Side-chain chemistry in a minibinder against a DUF433 protein

The starting design is a helical minibinder of 92 residues that rests its third and fourth helices against a DUF433 domain-containing protein from Acidobacteriota. Every structure and outcome here comes from computation, not from an assay.

Target sequence: MAQRKPSIKTKRGNPSTHEMVREIYEGKVYEYYPLGEYVVAARGVCGGRPTPKYTRMDARWVIGYLKLGRTAEDLAAAHGVPVEAIHEVVKLQSAYDYEKSYV

Starting design: QMTKKEEAKELVKEIKDIFTKENEEVKKFFETEEGKIILQEIYDAVVEGDDLDDDAIDFLQNLYSFIKENFPEVKEAFKPIQKLIKLIKELQ

The predicted pose of the binder on its target:
């Protein structure tokens, strides 16, 4: 099936050095490049920008929450994600430009 | 489709006005570098996009959650954002 074109003008980042992973998640195909243990770039999710795995939560917004003083623990609990995913979003800022699509 | 796209543009204007004119805490956030990028992406998703699609919906859902959780006093933005999401889904 052809990939959907992002409607928001998003620049392409460099492809992941990992191979694309394909899973069945909740009865549907879930294809993604792993960017870390908890953070991925998934097809059809947030234009291919980084998100915590299995979420539609854009990593850029995670950074925004933290800048407003939200703790990683509270944010993780509120959004149903492992706190390790939030910490990894912070860690990967040096490796990825969260304004770019990596799929 | 033309009328719905014009309606979407008006909703974007309404949301921006709420964020910049009616709440000082939200205004301060949207005057930061990150906030300006967010406002531009709302504009791009609706005004410049040839496709109003799942990426725009994802963006607006993230915005909705962000405002609701961090700026709940800006409750007047909730319905316009939800209407915009609904309108985009109808245009698909």
């Amino acid at each position: 099936m052809a990939q959907r074109k992002p409607s928001i003008k998003t620049k392409r980042g460099n492809p992941s050095t990992h191979e694309m992973v394909r899973e069945i998640y909740e009865g549907k195909v879930y294809e993604y490049y792993p960017l870390g243990e908890y953070v991925v770039a998934a097809r059809g999710v947030c234009g291919g920008r980084p998100t915590p795995k299995y979420t539609r939560m854009d990593a850029r917004w995670v950074i925004g929450y933290l800048k407003l003083g939200r703790t990683a623990e509270d944010l993780a609990a509120a959004h149903g994600v492992p706190v390790e995913a939030i910490h990894e979003v912070v860690k990967l800022q040096s490796a990825y430009d969260y304004e770019k699509s990596y799929v | 489709q033309m009328t719905k796209k014009e309606e979407a543009k008006e909703l974007v204007k309404e949301i921006k006005d709420i964020f910049t004119k009616e709440n000082e805490e939200v205004k301060k956030f949207f005057e930061t570098e990150e906030g300006k990028i967010i406002l531009q992406e709302i504009y791009d998703a609706v005004v410049e996009g040839d496709d109003l699609d799942d990426d725009a919906i994802d963006f607006l859902q993230n915005l909705y959650s962000f405002i609701k959780e961090n700026f709940p006093e800006v409750k007047e933005a909730f319905k316009p954002i939800q209407k915009l999401i609904k309108l985009i889904k109808e245009l698909q």

The binder's Ile38, Phe59, Asn62, Leu63 and Phe66 gather around the target's Trp61. On one side, the binder's Asp55 and Asp58 form salt bridges to target Arg49 and Arg56; on the other, its Glu69 pairs with target Arg70. All substitutions below are in the binder.

The first variant carries E25K, I38N and F59K. Glu25 in helix 2 has no lasting contact with the target, while Ile38 in helix 3 and Phe59 in helix 4 lie against target Trp61. With these substitutions, the predicted association seems to improve, and all three are carried forward in the running best. Asn38 still meets Trp61, Lys25 has no regular partner, and Lys59 sits near the like-charged target Arg49. These contacts do not explain the gain.

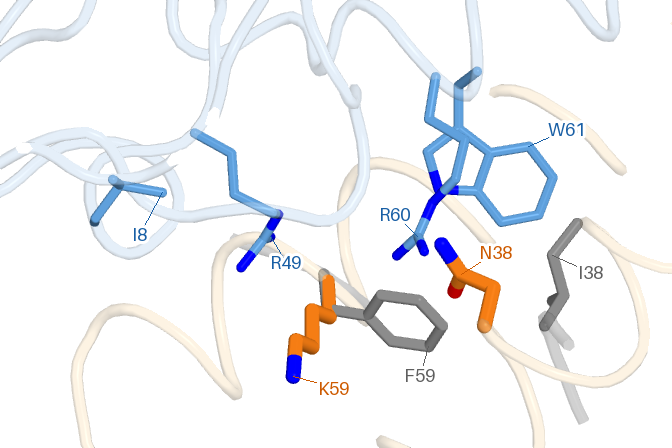
I38N and F59K, with old side chains gray, new ones orange, and target Ile8, Arg49, Arg60 and Trp61 blue. These views use one predicted model apiece and draw its polar contacts as dashes; only those that persist from model to model count as bonds in the text.

Next come N62I and S65F in helix 4. Asn62 hydrogen-bonds to the backbone of target Arg56 and Asp58, and Ser65 grazes target Tyr65. Against the running best, this variant loses heavily on predicted affinity. No reliable pose emerges, plausibly because isoleucine cannot supply those hydrogen bonds, though the bulky Phe65 may contribute.

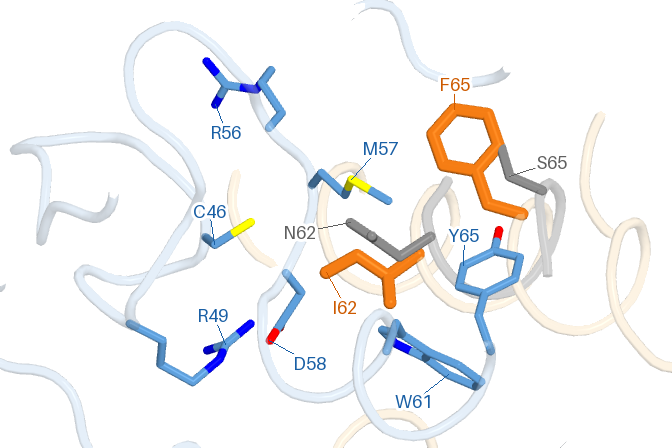
N62I and S65F, laid onto the earlier pose beside target Arg56, Asp58, Trp61 and Tyr65.

S65N and F66W change neighbours in helix 4. Ser65 is peripheral, whereas Phe66 nestles among target Trp61, Gly64, Tyr65 and Leu68. In modelled binding, the pair makes the binder far inferior to the running best. Asn65 only brushes the target, and Trp66 reaches the same patch but loses a backbone hydrogen bond with target Tyr65. The larger ring may fit poorly.

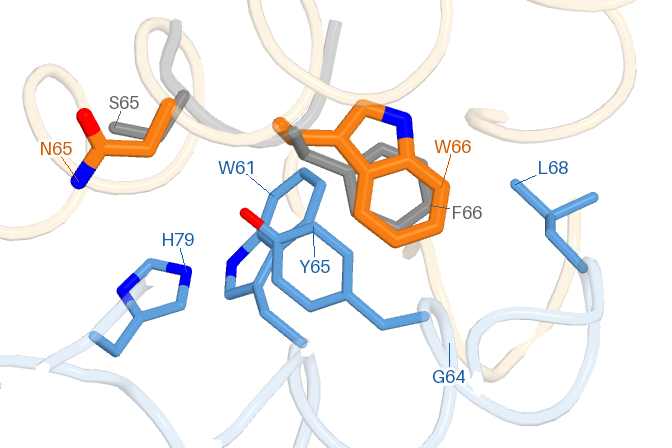
F66W and S65N with target Trp61, Gly64, Tyr65, Leu68 and His79.

Consider F30V with D58N. In the running best, Phe30 of helix 2 touches target Trp61, and the binder's Asp58 in helix 4 engages target Arg56 and the Cys46 backbone. This variant is predicted to bind much more loosely, and its placement is uncertain. Asparagine lacks the charge for a salt bridge and valine has less reach than phenylalanine, so either could be responsible.

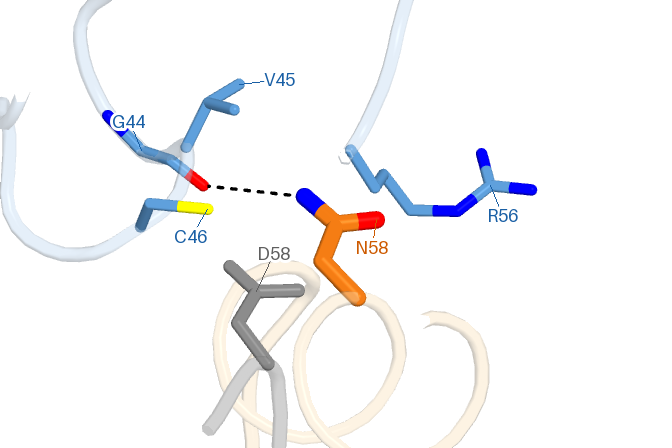
D58N with target Gly44, Val45, Cys46 and Arg56.

L63K and E69K put two lysines on helix 4. Leu63 rests on target Trp61, and Glu69 contacts target Tyr65, Arg70 and His79. With this pair, the computed association seems to deteriorate sharply, leaving no dependable pose. Likely causes are a charge in a nonpolar contact and repulsion from Arg70.

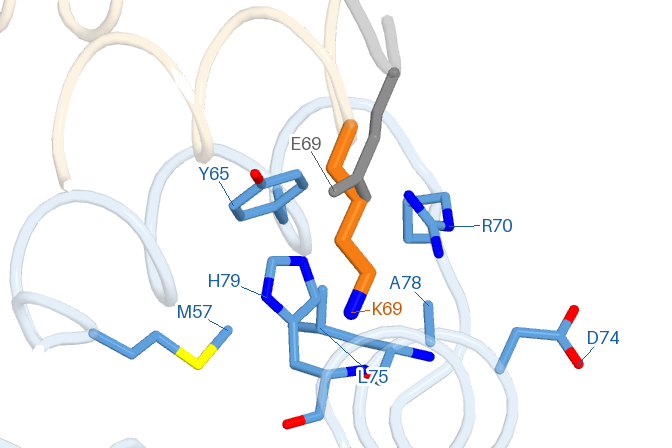
E69K, laid onto the earlier pose near target Tyr65, Arg70 and His79.

Another variant combines I37T, K59E and S65N. Ile37 in helix 3 touches target Glu99, Lys59 is near target Arg49, and Ser65 skims target Tyr65. The variant roughly ties on predicted affinity, so the running best stays. Glu59 bridges to target Arg49 and Arg60 but approaches the target's acidic Asp58. Thr37 leaves Glu99, and the binder's Glu41 loses its salt bridge to Arg60, so gains and losses may cancel. Since S65N is tolerated here, F66W looks the likelier cause of their earlier joint loss.

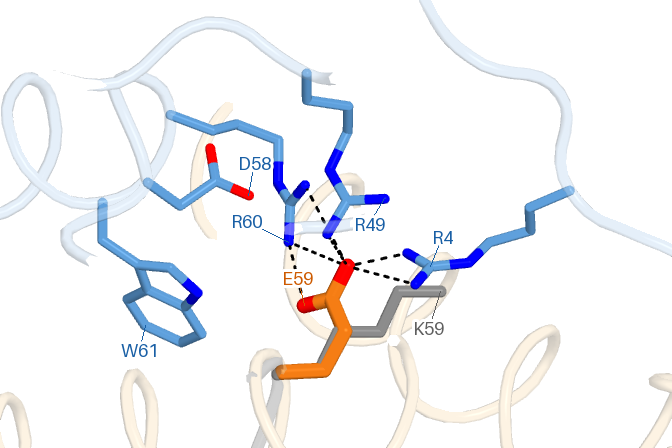
K59E with target Arg49, Asp58, Arg60 and Trp61.

Now take F29L, D58W and S65V. Phe29 in helix 2 leans on target Trp61, the binder's Asp58 holds target Cys46 and Arg56, and Ser65 lies at the rim. These substitutions presumably leave the binder far inferior in modelled binding. The complex has no well-defined arrangement, perhaps because tryptophan brings bulk and no charge to a site suited to a small acid, although no substitution is tested alone.

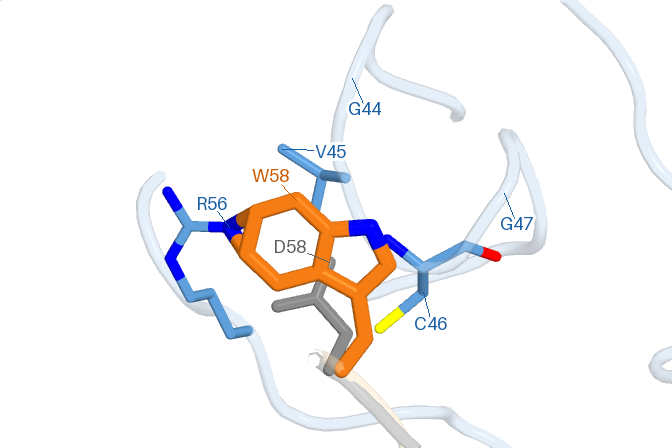
D58W with target Val45, Cys46, Gly47 and Arg56.

F30Y, D54A and D55G come together. Phe30 contacts target Trp61; early in helix 4, Asp54 just reaches target Arg56, and Asp55 engages target Arg49 and the Gly47 backbone. The variant is expected to bind far more loosely, and it cannot be placed with confidence. Removing two acids probably weakens attraction to the arginines, and glycine may also fray the helix.

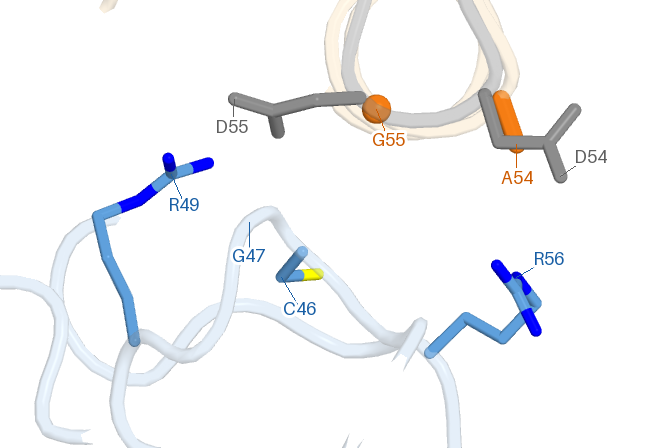
D55G and D54A, laid onto the earlier pose by target Gly47, Arg49 and Arg56.

D55E and F66N alter the acid facing target Gly47 and Arg49 and the ring spanning target Trp61 to Leu68. With both, the predicted association deteriorates greatly, and no clear pose remains. Asparagine is probably too small and polar for the ring's site, while the longer glutamate may misplace its carboxylate.

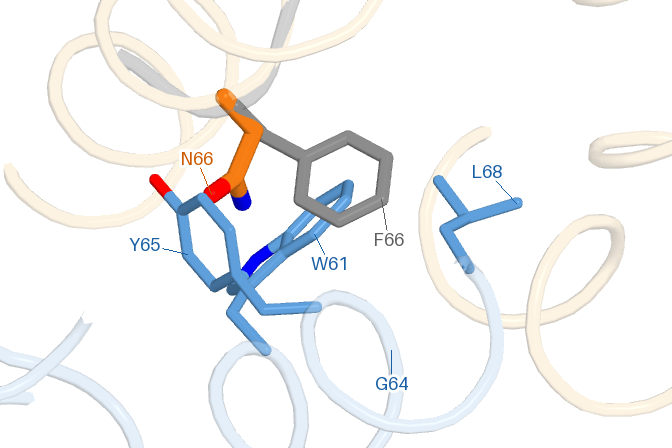
F66N, laid onto the earlier pose among target Trp61, Gly64, Tyr65 and Leu68.

F29R and F66I replace two phenylalanines that both touch target Trp61. Against the running best, this variant loses by a wide margin on computed affinity. Its pose is unreliable, but branched isoleucine may fail to mimic a flat ring, and arginine may disturb the nonpolar cluster.

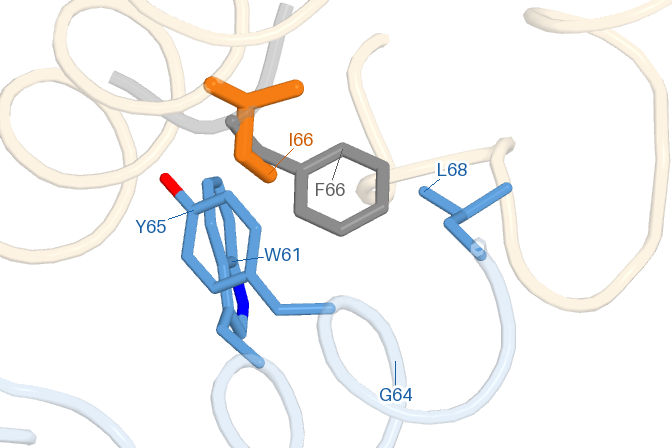
F66I with target Trp61, Gly64, Tyr65 and Leu68.

F30L, N62S and E69D each shrink a side chain: Phe30 at target Trp61, Asn62 at the target backbone, and Glu69 at target Arg70 and His79. In predicted binding, the result is far inferior to the running best. No convincing complex appears, which suggests that similar chemistry is not enough without the reach.

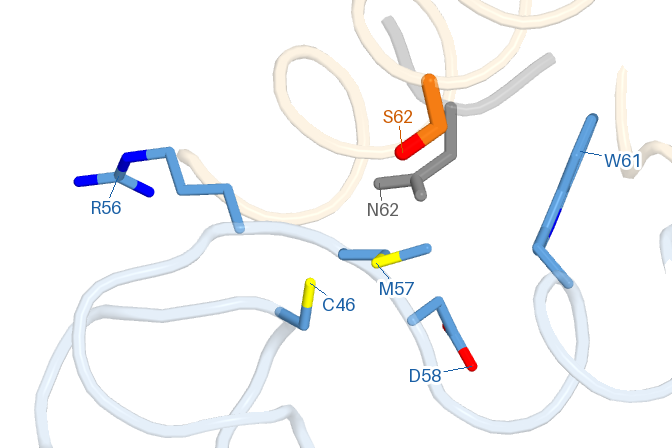
N62S with target Arg56, Met57, Asp58 and Trp61.

F30D and N38K place charges at two positions that adjoin target Trp61. The variant is modelled as binding much more loosely, with no settled pose. The cost of stripping water from charged groups beside that ring is a plausible reason.

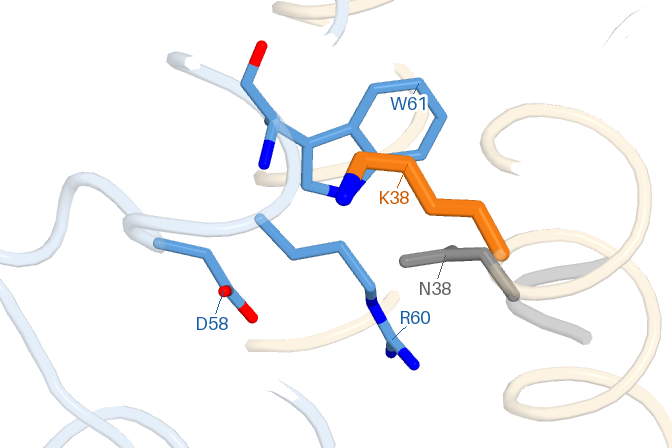
N38K, laid onto the earlier pose near target Asp58, Arg60 and Trp61.

F66M and E69I replace the ring on the target's Trp61 patch and the acid paired with target Arg70. With these, the computed association seems to weaken severely. Met66 keeps target Trp61 and Tyr65 but gives up Gly64 and Leu68. Ile69 lies against target Ala78 and His79 without the former salt bridge or hydrogen bond, and the binder's Asn70 shifts from target Tyr65 and Leu68 to Arg70. Both thinner packing and lost charge pairing may matter.

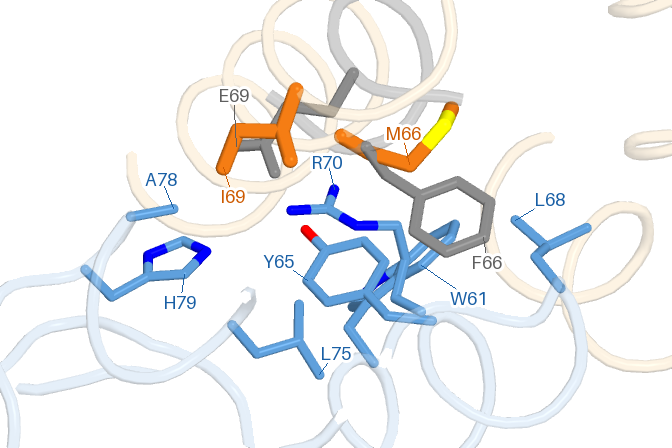
E69I and F66M with target Trp61, Tyr65, Leu68, Arg70 and His79.

Turn to F19L and E41S. Phe19 in helix 1 makes no persistent target contact, and Glu41 in helix 3 forms a salt bridge with target Arg60. This variant wins on predicted affinity and becomes the running best, keeping both substitutions. Neither new side chain steadily touches the target, but the binder's Glu34 now pairs with Arg60 and meets target Ile63, while its Phe29 leaves target Trp61. The helices may settle into a better fit, through either substitution or both.

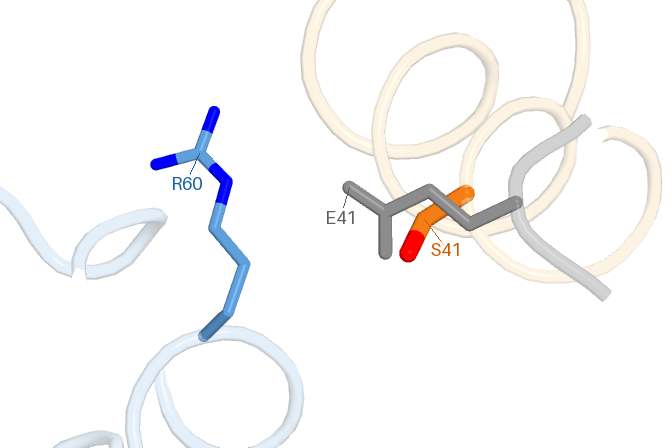
E41S with target Arg60.

N62D, F66L and E69K change the helix 4 residues facing the target's backbone at Arg56 and Asp58, its Trp61 patch and its Arg70, respectively. Together they make the binder far inferior in expected binding, and its position is unresolved. Asp62 and Lys69 would each face a like charge, and leucine may cover the patch less fully.

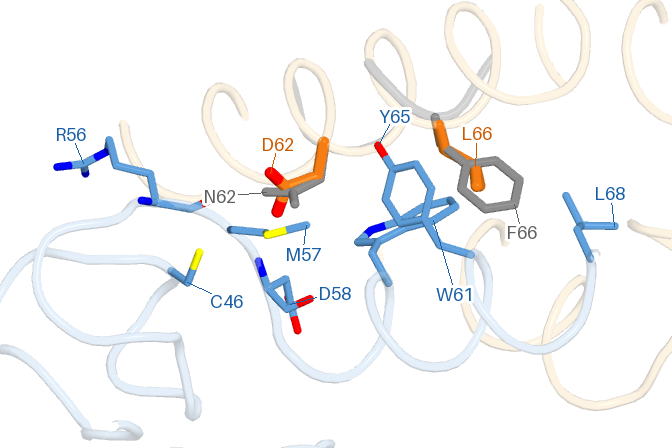
N62D and F66L, laid onto the earlier pose beside target Asp58, Trp61, Tyr65 and Leu68.

D55H, N62I and N70Y span helix 4. Asp55 engages target Gly47 and Arg49, Asn62 bonds to the target backbone, and Asn70 contacts target Tyr65, Leu68 and Arg70. This variant is predicted to bind far more loosely than the running best. No trustworthy pose results, probably reflecting lost polar contacts, though the three effects cannot be separated.

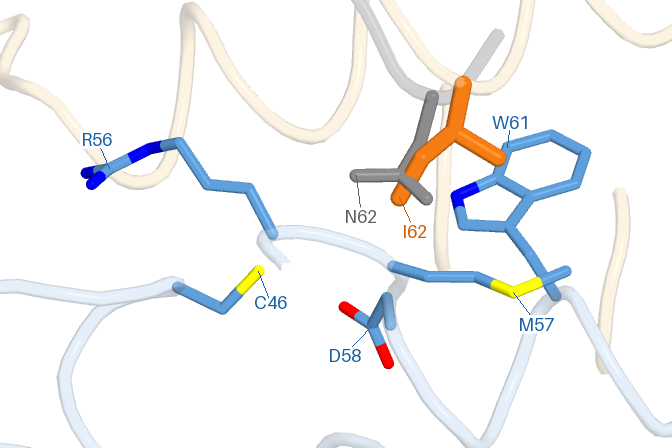
N62I, laid onto the earlier pose by target Arg56, Asp58 and Trp61.

The overall best design carries F19L, E25K, I38N, E41S and F59K, and its predicted binding is far better than that of the starting design.

Final design: QMTKKEEAKELVKEIKDILTKENEKVKKFFETEEGKINLQSIYDAVVEGDDLDDDAIDKLQNLYSFIKENFPEVKEAFKPIQKLIKLIKELQ

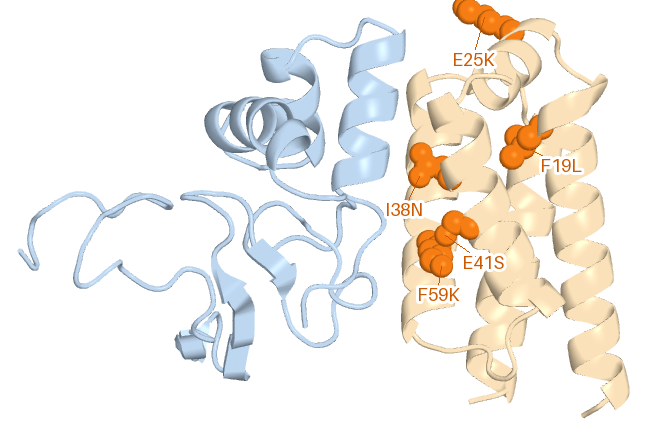
The whole final complex, with the target pale blue, the binder pale orange, and side chains that differ from the start as orange spheres.

The predictions favor a binder whose helix 4 carries the interface, with a nonpolar centre and acidic flanks. The centre uses Phe66 on the target's Trp61, Gly64, Tyr65 and Leu68, supported by the binder's Leu63, Phe29, Phe30 and Phe71. The binder's Asn62 offers an amide to the target backbone, and its Asp55, Asp58 and Glu69 meet target Arg49, Arg56 and Arg70. There is more freedom at binder position 59, which accepts either charge, and in helix 3, where Asn38 and Ser41 are accommodated and Glu34 can pair with target Arg60.

The predictions disfavor variants that replace Phe66 or Asn62, put charges at binder positions 29, 30, 38 or 63, or neutralize, reverse or resize the three acids. Because the substitutions come in groups, each preference for a single position remains an inference.